Designing a nanobody against a Rhizobium HTH rpiR-type protein

The target is an HTH rpiR-type domain-containing protein from Rhizobium, possibly just one domain of it. Its binding site is mostly helical and mixes hydrophobic side chains with polar and charged groups.

Target sequence: MIDISARRTAPHNYHHLNQLIASGQLDFPDQLRQVARFALANPEIVAFESSKTLATLCGVSPTSVSRFVRHVGFKDFREMKVLFQSRLREMAGPEAFSLAL

Starting binder, a nanobody of 123 residues: QVQLQESGGGLVQAGSSLRLACAATGSIFRINVMGWYRQAPGKQRGMVAIISSNGNASYADSVKGRFTISRDNAKNTVYLQMNSLKPEDTATYYCHANVVFRRGDTEDYSGYWGQGTQVTVSS

Folding the sequences together gives this model.
Amino acid sequence: MIDISARRTAPHNYHHLNQLIASGQLDFPDQLRQVARFALANPEIVAFESSKTLATLCGVSPTSVSRFVRHVGFKDFREMKVLFQSRLREMAGPEAFSLAL
Amino acid sequence: QVQLQESGGGLVQAGSSLRLACAATGSIFRINVMGWYRQAPGKQRGMVAIISSNGNASYADSVKGRFTISRDNAKNTVYLQMNSLKPEDTATYYCHANVVFRRGDTEDYSGYWGQGTQVTVSS
């Protein structure tokens, strides 16, 4: 069980999340690493699709996605979505992002 | 430049089948997720089916058991087999792909949309 008294503070943005993973400050068991790699490569899926869809596309259980979300430090999947929606705005600009929604 | 070209749409009667195809062309290292979205007049664009490069597929509840997504990674092409079509399936169907580019030793990615193909199912 994850020690909630030592709960990690959520990353500030996509680049902070990527940095934590690349430096080894945030590490994962194999299944959660699959979710991490997929999410970083497919921000549209996180931003717009359900956690069930994310789990299916990663080939993991919905529970594994929930564990990933908590392990990183998000309160829930919705908080993670917001971070990835912000990433898409960076990539496309405000007008392009609005049209993609 | 990457282009997505849809084909296979049309006007059919309820209960009929159609097969959509979408080929991605251009400067492509690989494609992560591909899929189909649809939009009817006055509604938001919604996911129909999407498929990972490893073949893991996710479907909207409204199409499960009737539609099948598949992809040919060598041809950068995604297909949607649509069986038992209903009038409620009438929409413009858009192809989407998360395309990876190689830039020296690094990889970048971007999402691309096709122009859409009309599917009309009459009762």
């Amino acid at each position: 069980m994850i020690d909630i008294s030592a709960r990690r503070t959520a990353p500030h943005n996509y680049h902070h999340l990527n940095q934590l993973i690349a430096s080894g400050q945030l590490d994962f068991p194999d299944q959660l690493r699959q979710v991490a790699r997929f999410a970083l490569a497919n921000p549209e899926i996180v931003a717009f699709e359900s956690s069930k869809t994310l789990a299916t596309l990663c080939g993991v259980s919905p529970t594994s996605v929930s564990r990933f979300v908590r392990h990183v430090g998000f309160k829930d999947f919705r908080e993670m979505k917001v971070l990835f929606q912000s990433r898409l705005r960076e990539m496309a600009g405000p007008e392009a992002f609005s049209l993609a929604l | 430049q990457v282009q997505l070209q849809e084909s296979g749409g049309g006007l059919v009667q309820a209960g009929s089948s159609l097969r959509l195809a979408c080929a991605a062309t251009g400067s492509i290292f690989r494609i992560n997720v591909m899929g189909w979205y649809r939009q009817a007049p006055g509604k938001q664009r919604g996911m129909v089916a999407i498929i990972s490069s490893n073949g893991n597929a996710s479907y909207a509840d409204s199409v499960k058991g009737r539609f099948t997504i598949s992809r040919d990674n060598a041809k950068n092409t995604v297909y949607l087999q649509m069986n038992s079509l209903k009038p409620e399936d009438t929409a413009t169907y858009y192809c989407h792909a998360n395309v990876v580019f190689r830039r020296g030793d690094t990889e970048d990615y971007s999402g691309y949309w096709g122009q859409g193909t009309q599917v009309t199912v009459s009762s």

Residues are numbered sequentially along each chain, not by an antibody scheme. All structures and binding effects here are predicted, and none is measured.

At the start, binder V33 in the CDR1 loop rests on target F38 and I45. In CDR2, I50, N56 and S58 cover target T53, T56 and L57. In CDR3, N98 and Y109 meet the target stretch from L40 to P43, while framework Y37 and M47 meet target E49. Each variant makes swaps in the parent sequence, the best binder so far.

Variant 1 swaps V to A at position 33, S to A at position 58 and S to R at position 110. In short, better binding is predicted. A33 trades valine's packing for a backbone hydrogen bond to target N42, while binder I50 exchanges contact with target T53 for I45. A58 loses a hydrogen bond to target T53 but lies against T56 and L57, and R110 in CDR3 only grazes target M91. Smaller side chains may let the loops settle better, though no swap is tested alone. All three are carried forward.

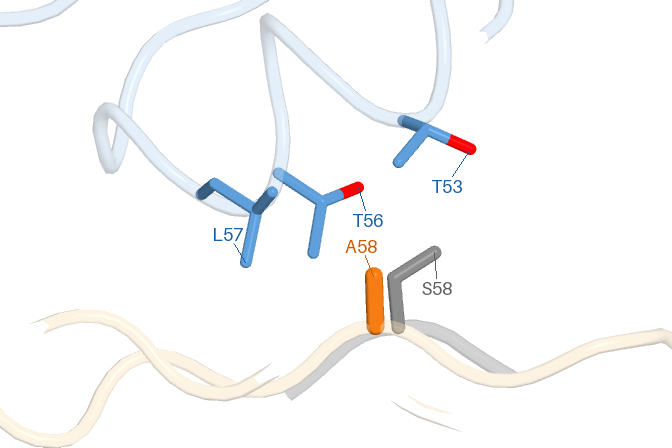
S to A at position 58, with the old side chain gray, the new one orange and target T53, T56 and L57 blue. Dashes in these pictures mark polar contacts in a single prediction; the text follows the consensus of the predictions, so the two can differ.

Variant 2 swaps S to N at position 52, A to S at position 58 and Y to S at position 109. This is predicted to disfavor complex formation. In CDR2, N52 gains packing on target F38 and a hydrogen bond to the L57 backbone, and S58 reaches target T53. However, S109 gives up the tyrosine's contacts with target P43 and M91, a loss that may outweigh those gains.

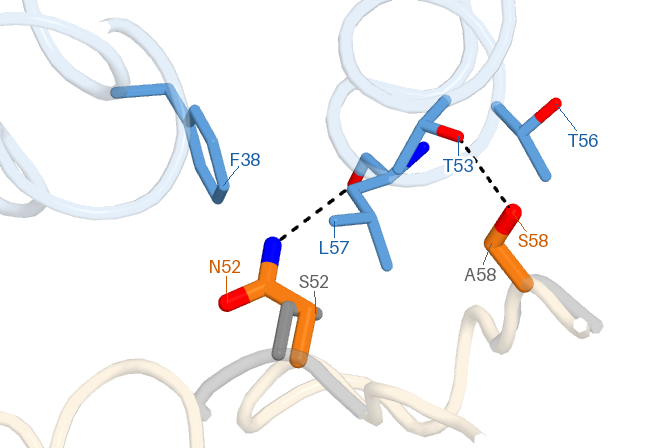
A to S at position 58 and S to N at position 52, with target F38, T53, T56 and L57.

Variant 3 swaps S to G at position 52 and G to S at position 111. When these enter the parent sequence, predicted binding is greatly weakened, and no reliable binding arrangement emerges. S52 only brushes the target, whereas G111 in CDR3 hydrogen-bonds through its backbone to target E44. Adding or removing glycine alters backbone freedom, which might reshape either loop.

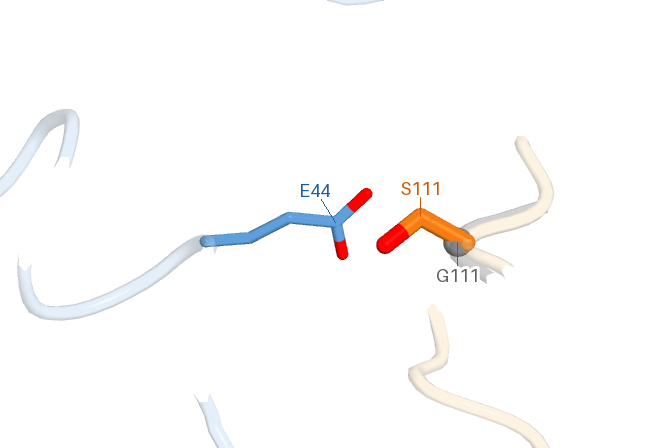
G to S at position 111, laid onto the parent's pose, with target E44.

Variant 4 swaps N to T at position 32 and R to E at position 110. The pair is predicted to be affinity-reducing. In CDR1, T32 hydrogen-bonds to target N42 instead of the A41 backbone, and E110 rests on target M91. Binder A33, Y37 and N98 all lose hydrogen bonds, suggesting a wider disturbance of the polar network.

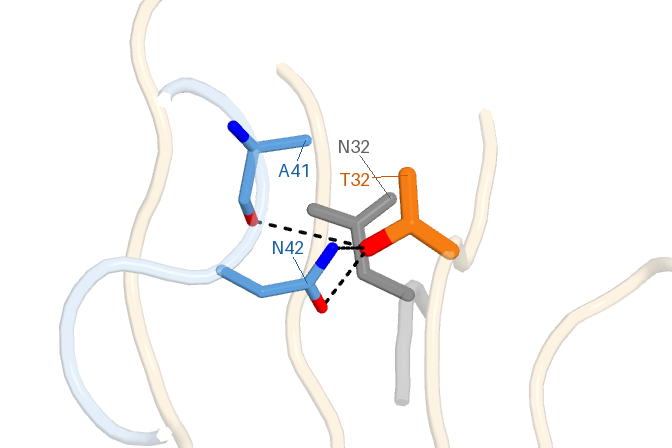
N to T at position 32, with target A41 and N42.

Variant 5 swaps H to V at position 96, N to Q at position 98 and Y to F at position 109. Prediction places it far below the parent sequence. In the parent's CDR3, H96 lies against target E44, N98 hydrogen-bonds to the target A41 backbone, and Y109 covers target P43 and M91. Even the modest lengthening to glutamine could misplace a hydrogen bond, but the new complex is too uncertain to tell.

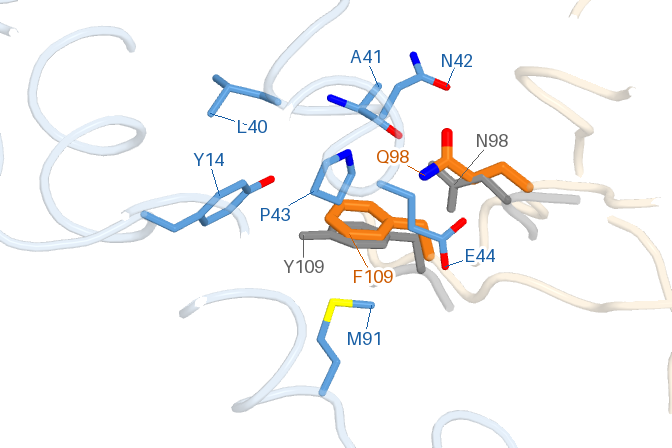
Y to F at position 109 and N to Q at position 98, with target Y14, L40 through E44, and M91.

Variant 6 swaps A to M at position 58, D to T at position 108 and Y to R at position 109. It is expected to bind far less tightly than the parent sequence. CDR3 loses the aspartate that pairs with target R87 and the ring covering target P43 and M91, while methionine may crowd target T56 and L57. Without a dependable pose, the cause remains open.

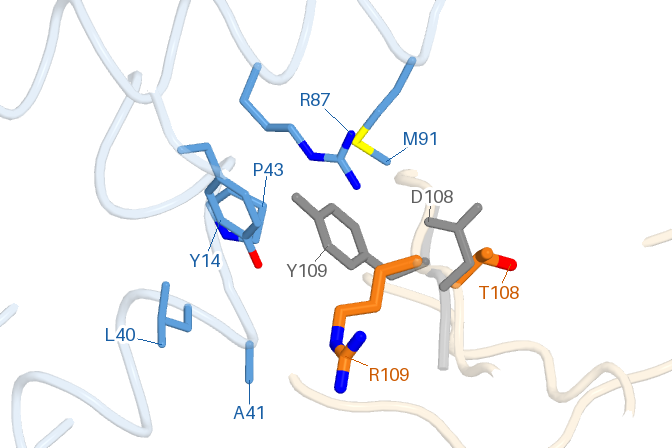
Y to R at position 109 and D to T at position 108, laid onto the parent's pose, with target P43, R87 and M91.

Variant 7 swaps I to T at position 50 and I to L at position 51. In short, much worse binding is predicted, with no clear docking arrangement. Binder I50 sits against target I45, E49 and L57, while I51 only skims L57. A smaller, more polar threonine probably covers this largely hydrophobic patch poorly.

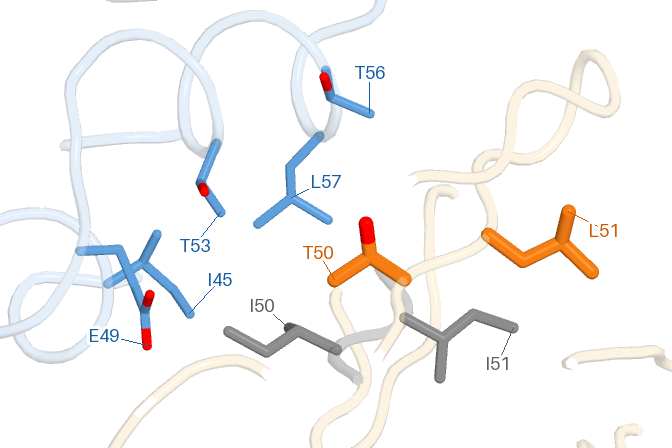
I to T at position 50 and I to L at position 51, with target I45, E49 and L57.

Variant 8 swaps I to F at position 50, A to I at position 58 and H to N at position 96. This is predicted to strongly disfavor complex formation, and the new contacts cannot be trusted. The enlarged CDR2 side chains may compete for room around target L57, and asparagine may not reproduce histidine's fit against target E44.

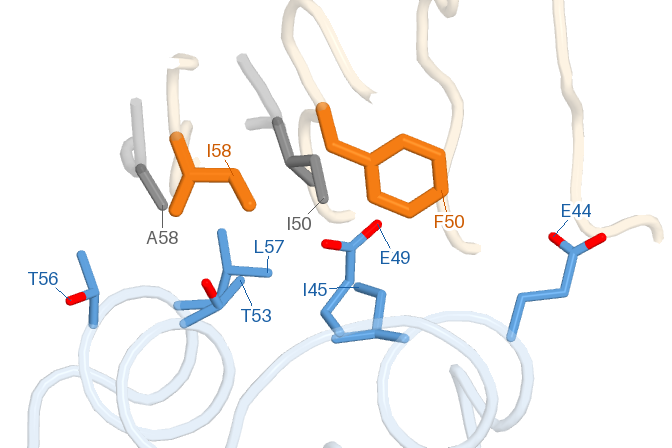
I to F at position 50 and A to I at position 58, with target I45, E49, T56 and L57.

Variant 9 swaps I to N at position 50 and A to K at position 57. With these in the parent sequence, modelled binding is greatly weakened. N50 keeps contact with target L57 but loses I45 and E49, although binder M47 gains target T53. Binder K57 remains as peripheral as the alanine, so lost hydrophobic coverage at position 50 is the likelier cause.

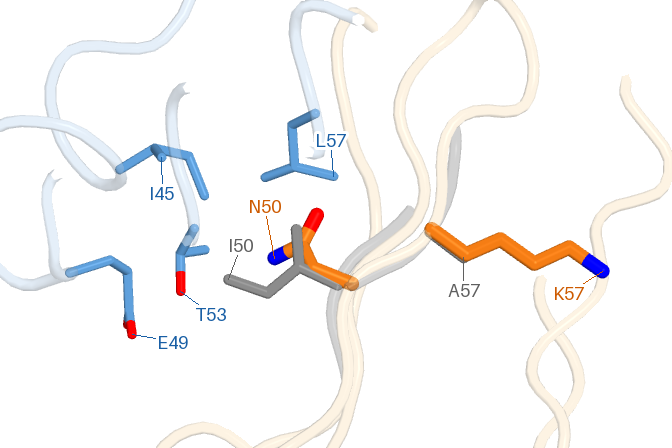
I to N at position 50 and A to K at position 57, with target I45, E49, T53 and L57.

Variant 10 swaps A to P at position 33, R to L at position 110 and G to D at position 111. The set is predicted to be strongly affinity-reducing and yields no credible pose. In the parent, R110 makes little contact, but the backbones of A33 and G111 hydrogen-bond to target N42 and E44, respectively. Proline lacks a backbone NH and aspartate could repel E44, so either might interfere.

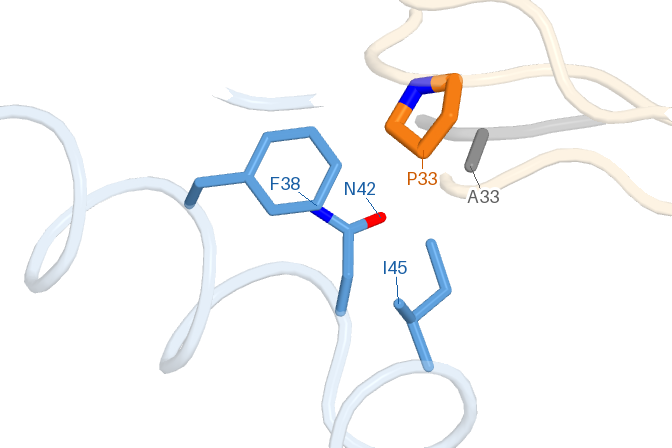
A to P at position 33, with target F38, N42 and I45.

Variant 11 swaps N to D at position 32, S to N at position 52 and N to I at position 98. Its computed binding falls far below that of the parent sequence. N52 again engages target F38 and L57, and I98 rests on target N42, E44 and I45. Yet positions 32 and 98 lose their hydrogen bonds to the target A41 backbone, and A33 loses its bond to target N42. Added packing apparently cannot replace them.

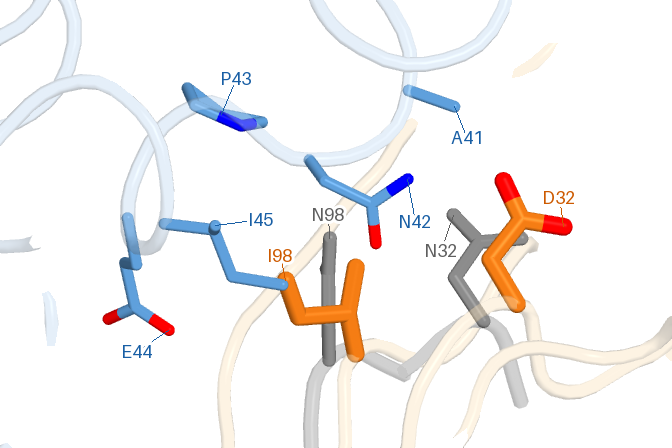
N to I at position 98 and N to D at position 32, with target A41 through I45.

Variant 12 swaps N to D at position 98 and G to L at position 111. It is predicted to bind far less tightly than the parent sequence, and its placement is unresolved. The old residues hydrogen-bond to target A41 and E44, respectively. Unlike asparagine, charged aspartate cannot donate a side-chain hydrogen bond, and it may repel E44. Leucine's effect cannot be separated.

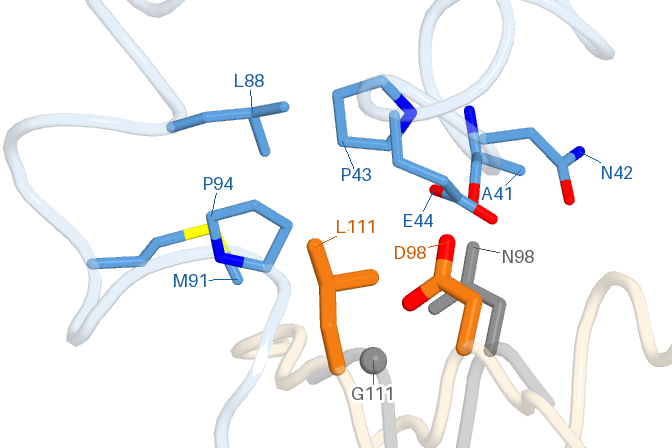
N to D at position 98 and G to L at position 111, with target A41, E44, L88 and M91.

Variant 13 swaps N to P at position 32 and D to Y at position 108. In short, little change in binding is predicted. The binder shifts, losing the hydrogen bond from position 32 to target A41, the salt bridge to target R87 and the hydrogen bonds from its own A33 and Y37. In exchange, Y108 meets target F97 and S98, and binder N98 hydrogen-bonds to target E44. Gains and losses seem to cancel, and the parent sequence stays.

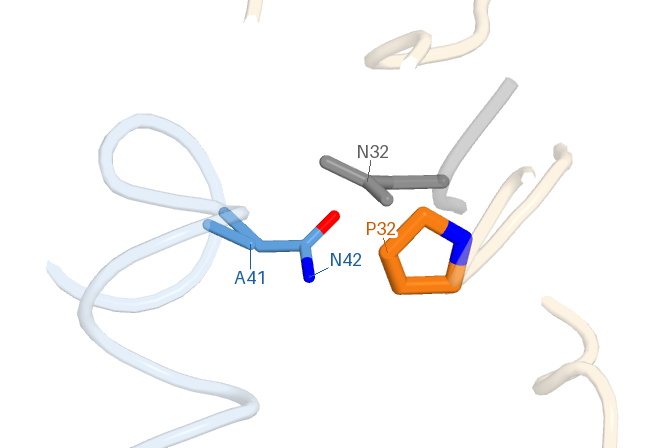
N to P at position 32, with target A41 and N42.

Variant 14 swaps E to L at position 107 and G to F at position 111. This is predicted to favor complex formation. Position 107 in CDR3 has no lasting target contact before or after. F111 replaces glycine's backbone hydrogen bond with packing against target E44, L88 and M91, while binder N98 and Y109 gain hydrogen bonds to target E44 and Y14, respectively. The ring plausibly helps by burying hydrophobic surface, although L107 could contribute indirectly. Both swaps join the parent sequence.

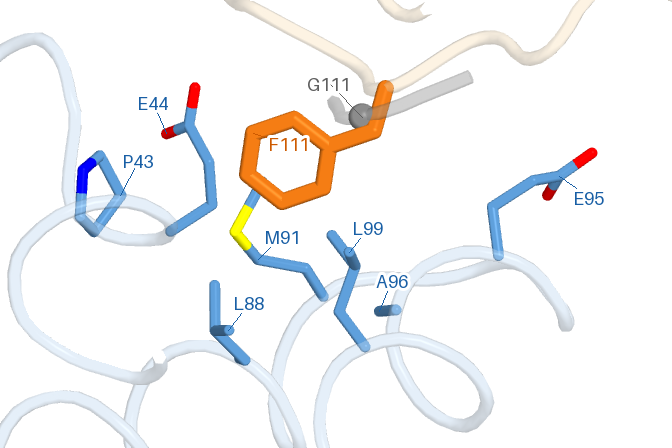
G to F at position 111, with target residues including E44, L88 and M91.

Variant 15 swaps I to L at position 51, A to V at position 57 and N to E at position 98. When these are introduced, predicted binding is greatly weakened, and no convincing complex forms. Binder I51 and A57 hardly reach the target, but N98 hydrogen-bonds to target A41 and E44. Glutamate would probably break those bonds and bring like charges together.

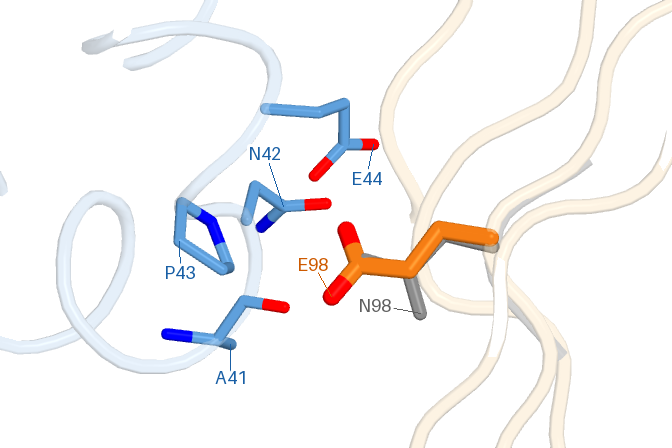
N to E at position 98, laid onto the parent's pose, with target A41 through E44.

Variant 16 swaps F to Y at position 29, A to T at position 57 and G to Y at position 104. The set is predicted to be roughly affinity-neutral and is not kept. Positions 29 in CDR1 and 104 in CDR3 make no persistent contact in either form, and T57, like alanine, only brushes target T56 and L57.

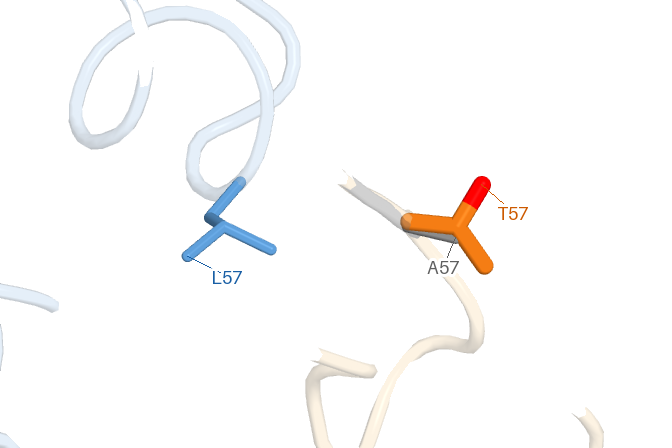
A to T at position 57, with target L57.

Variant 17 swaps N to D at position 54 and A to T at position 57. Prediction places it far below the parent sequence. Neither CDR2 position engages the target firmly before or after. Elsewhere, binder S52 gains contact with target F38, and Y109 loses a hydrogen bond to target R87. Since variant 16 tolerates T57, suspicion falls on D54, but its contacts do not explain the drop.

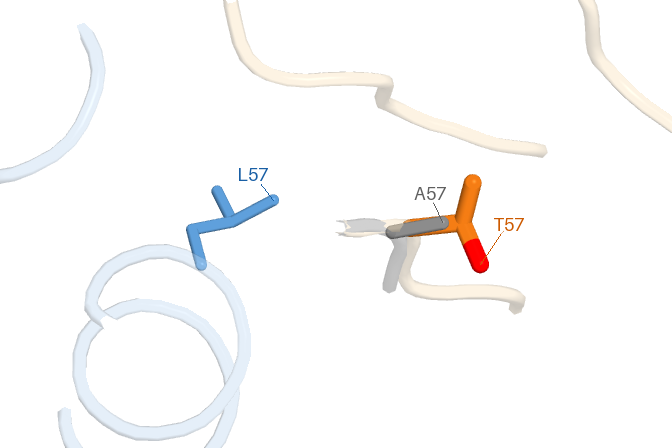
A to T at position 57, beside target L57.

The best design is variant 14, which is predicted to bind far better than the start. It carries A33, A58 and R110 from variant 1, together with L107 and F111.

Final sequence: QVQLQESGGGLVQAGSSLRLACAATGSIFRINAMGWYRQAPGKQRGMVAIISSNGNAAYADSVKGRFTISRDNAKNTVYLQMNSLKPEDTATYYCHANVVFRRGDTLDYRFYWGQGTQVTVSS

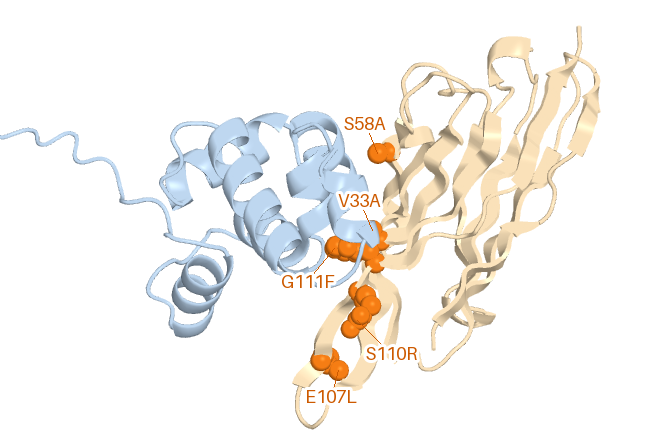
The final complex, with the target pale blue, the binder pale orange and side chains that differ from the start as orange spheres.

For this target, the predictions favor a hydrogen-bonding center flanked by hydrophobic packing. At the center, binder N32 and N98 offer neutral amides to the target A41 backbone, N98 also engages target E44, and a small A33 brings its backbone to target N42. On one flank, aliphatic I50 covers target I45 and L57, supported by N56 and a compact A58, while framework Y37 and M47 hold target E49. On the other, aromatic Y109 and F111 cover target P43, L88 and M91.

Because the swaps come in groups, the cautions are inferences. The predictions argue against polar or oversized residues at binder position 50, any of the tested replacements for N98, loss of the tyrosine at 109, and possibly aspartate at 54. They favor adding packing where it leaves the central hydrogen bonds intact.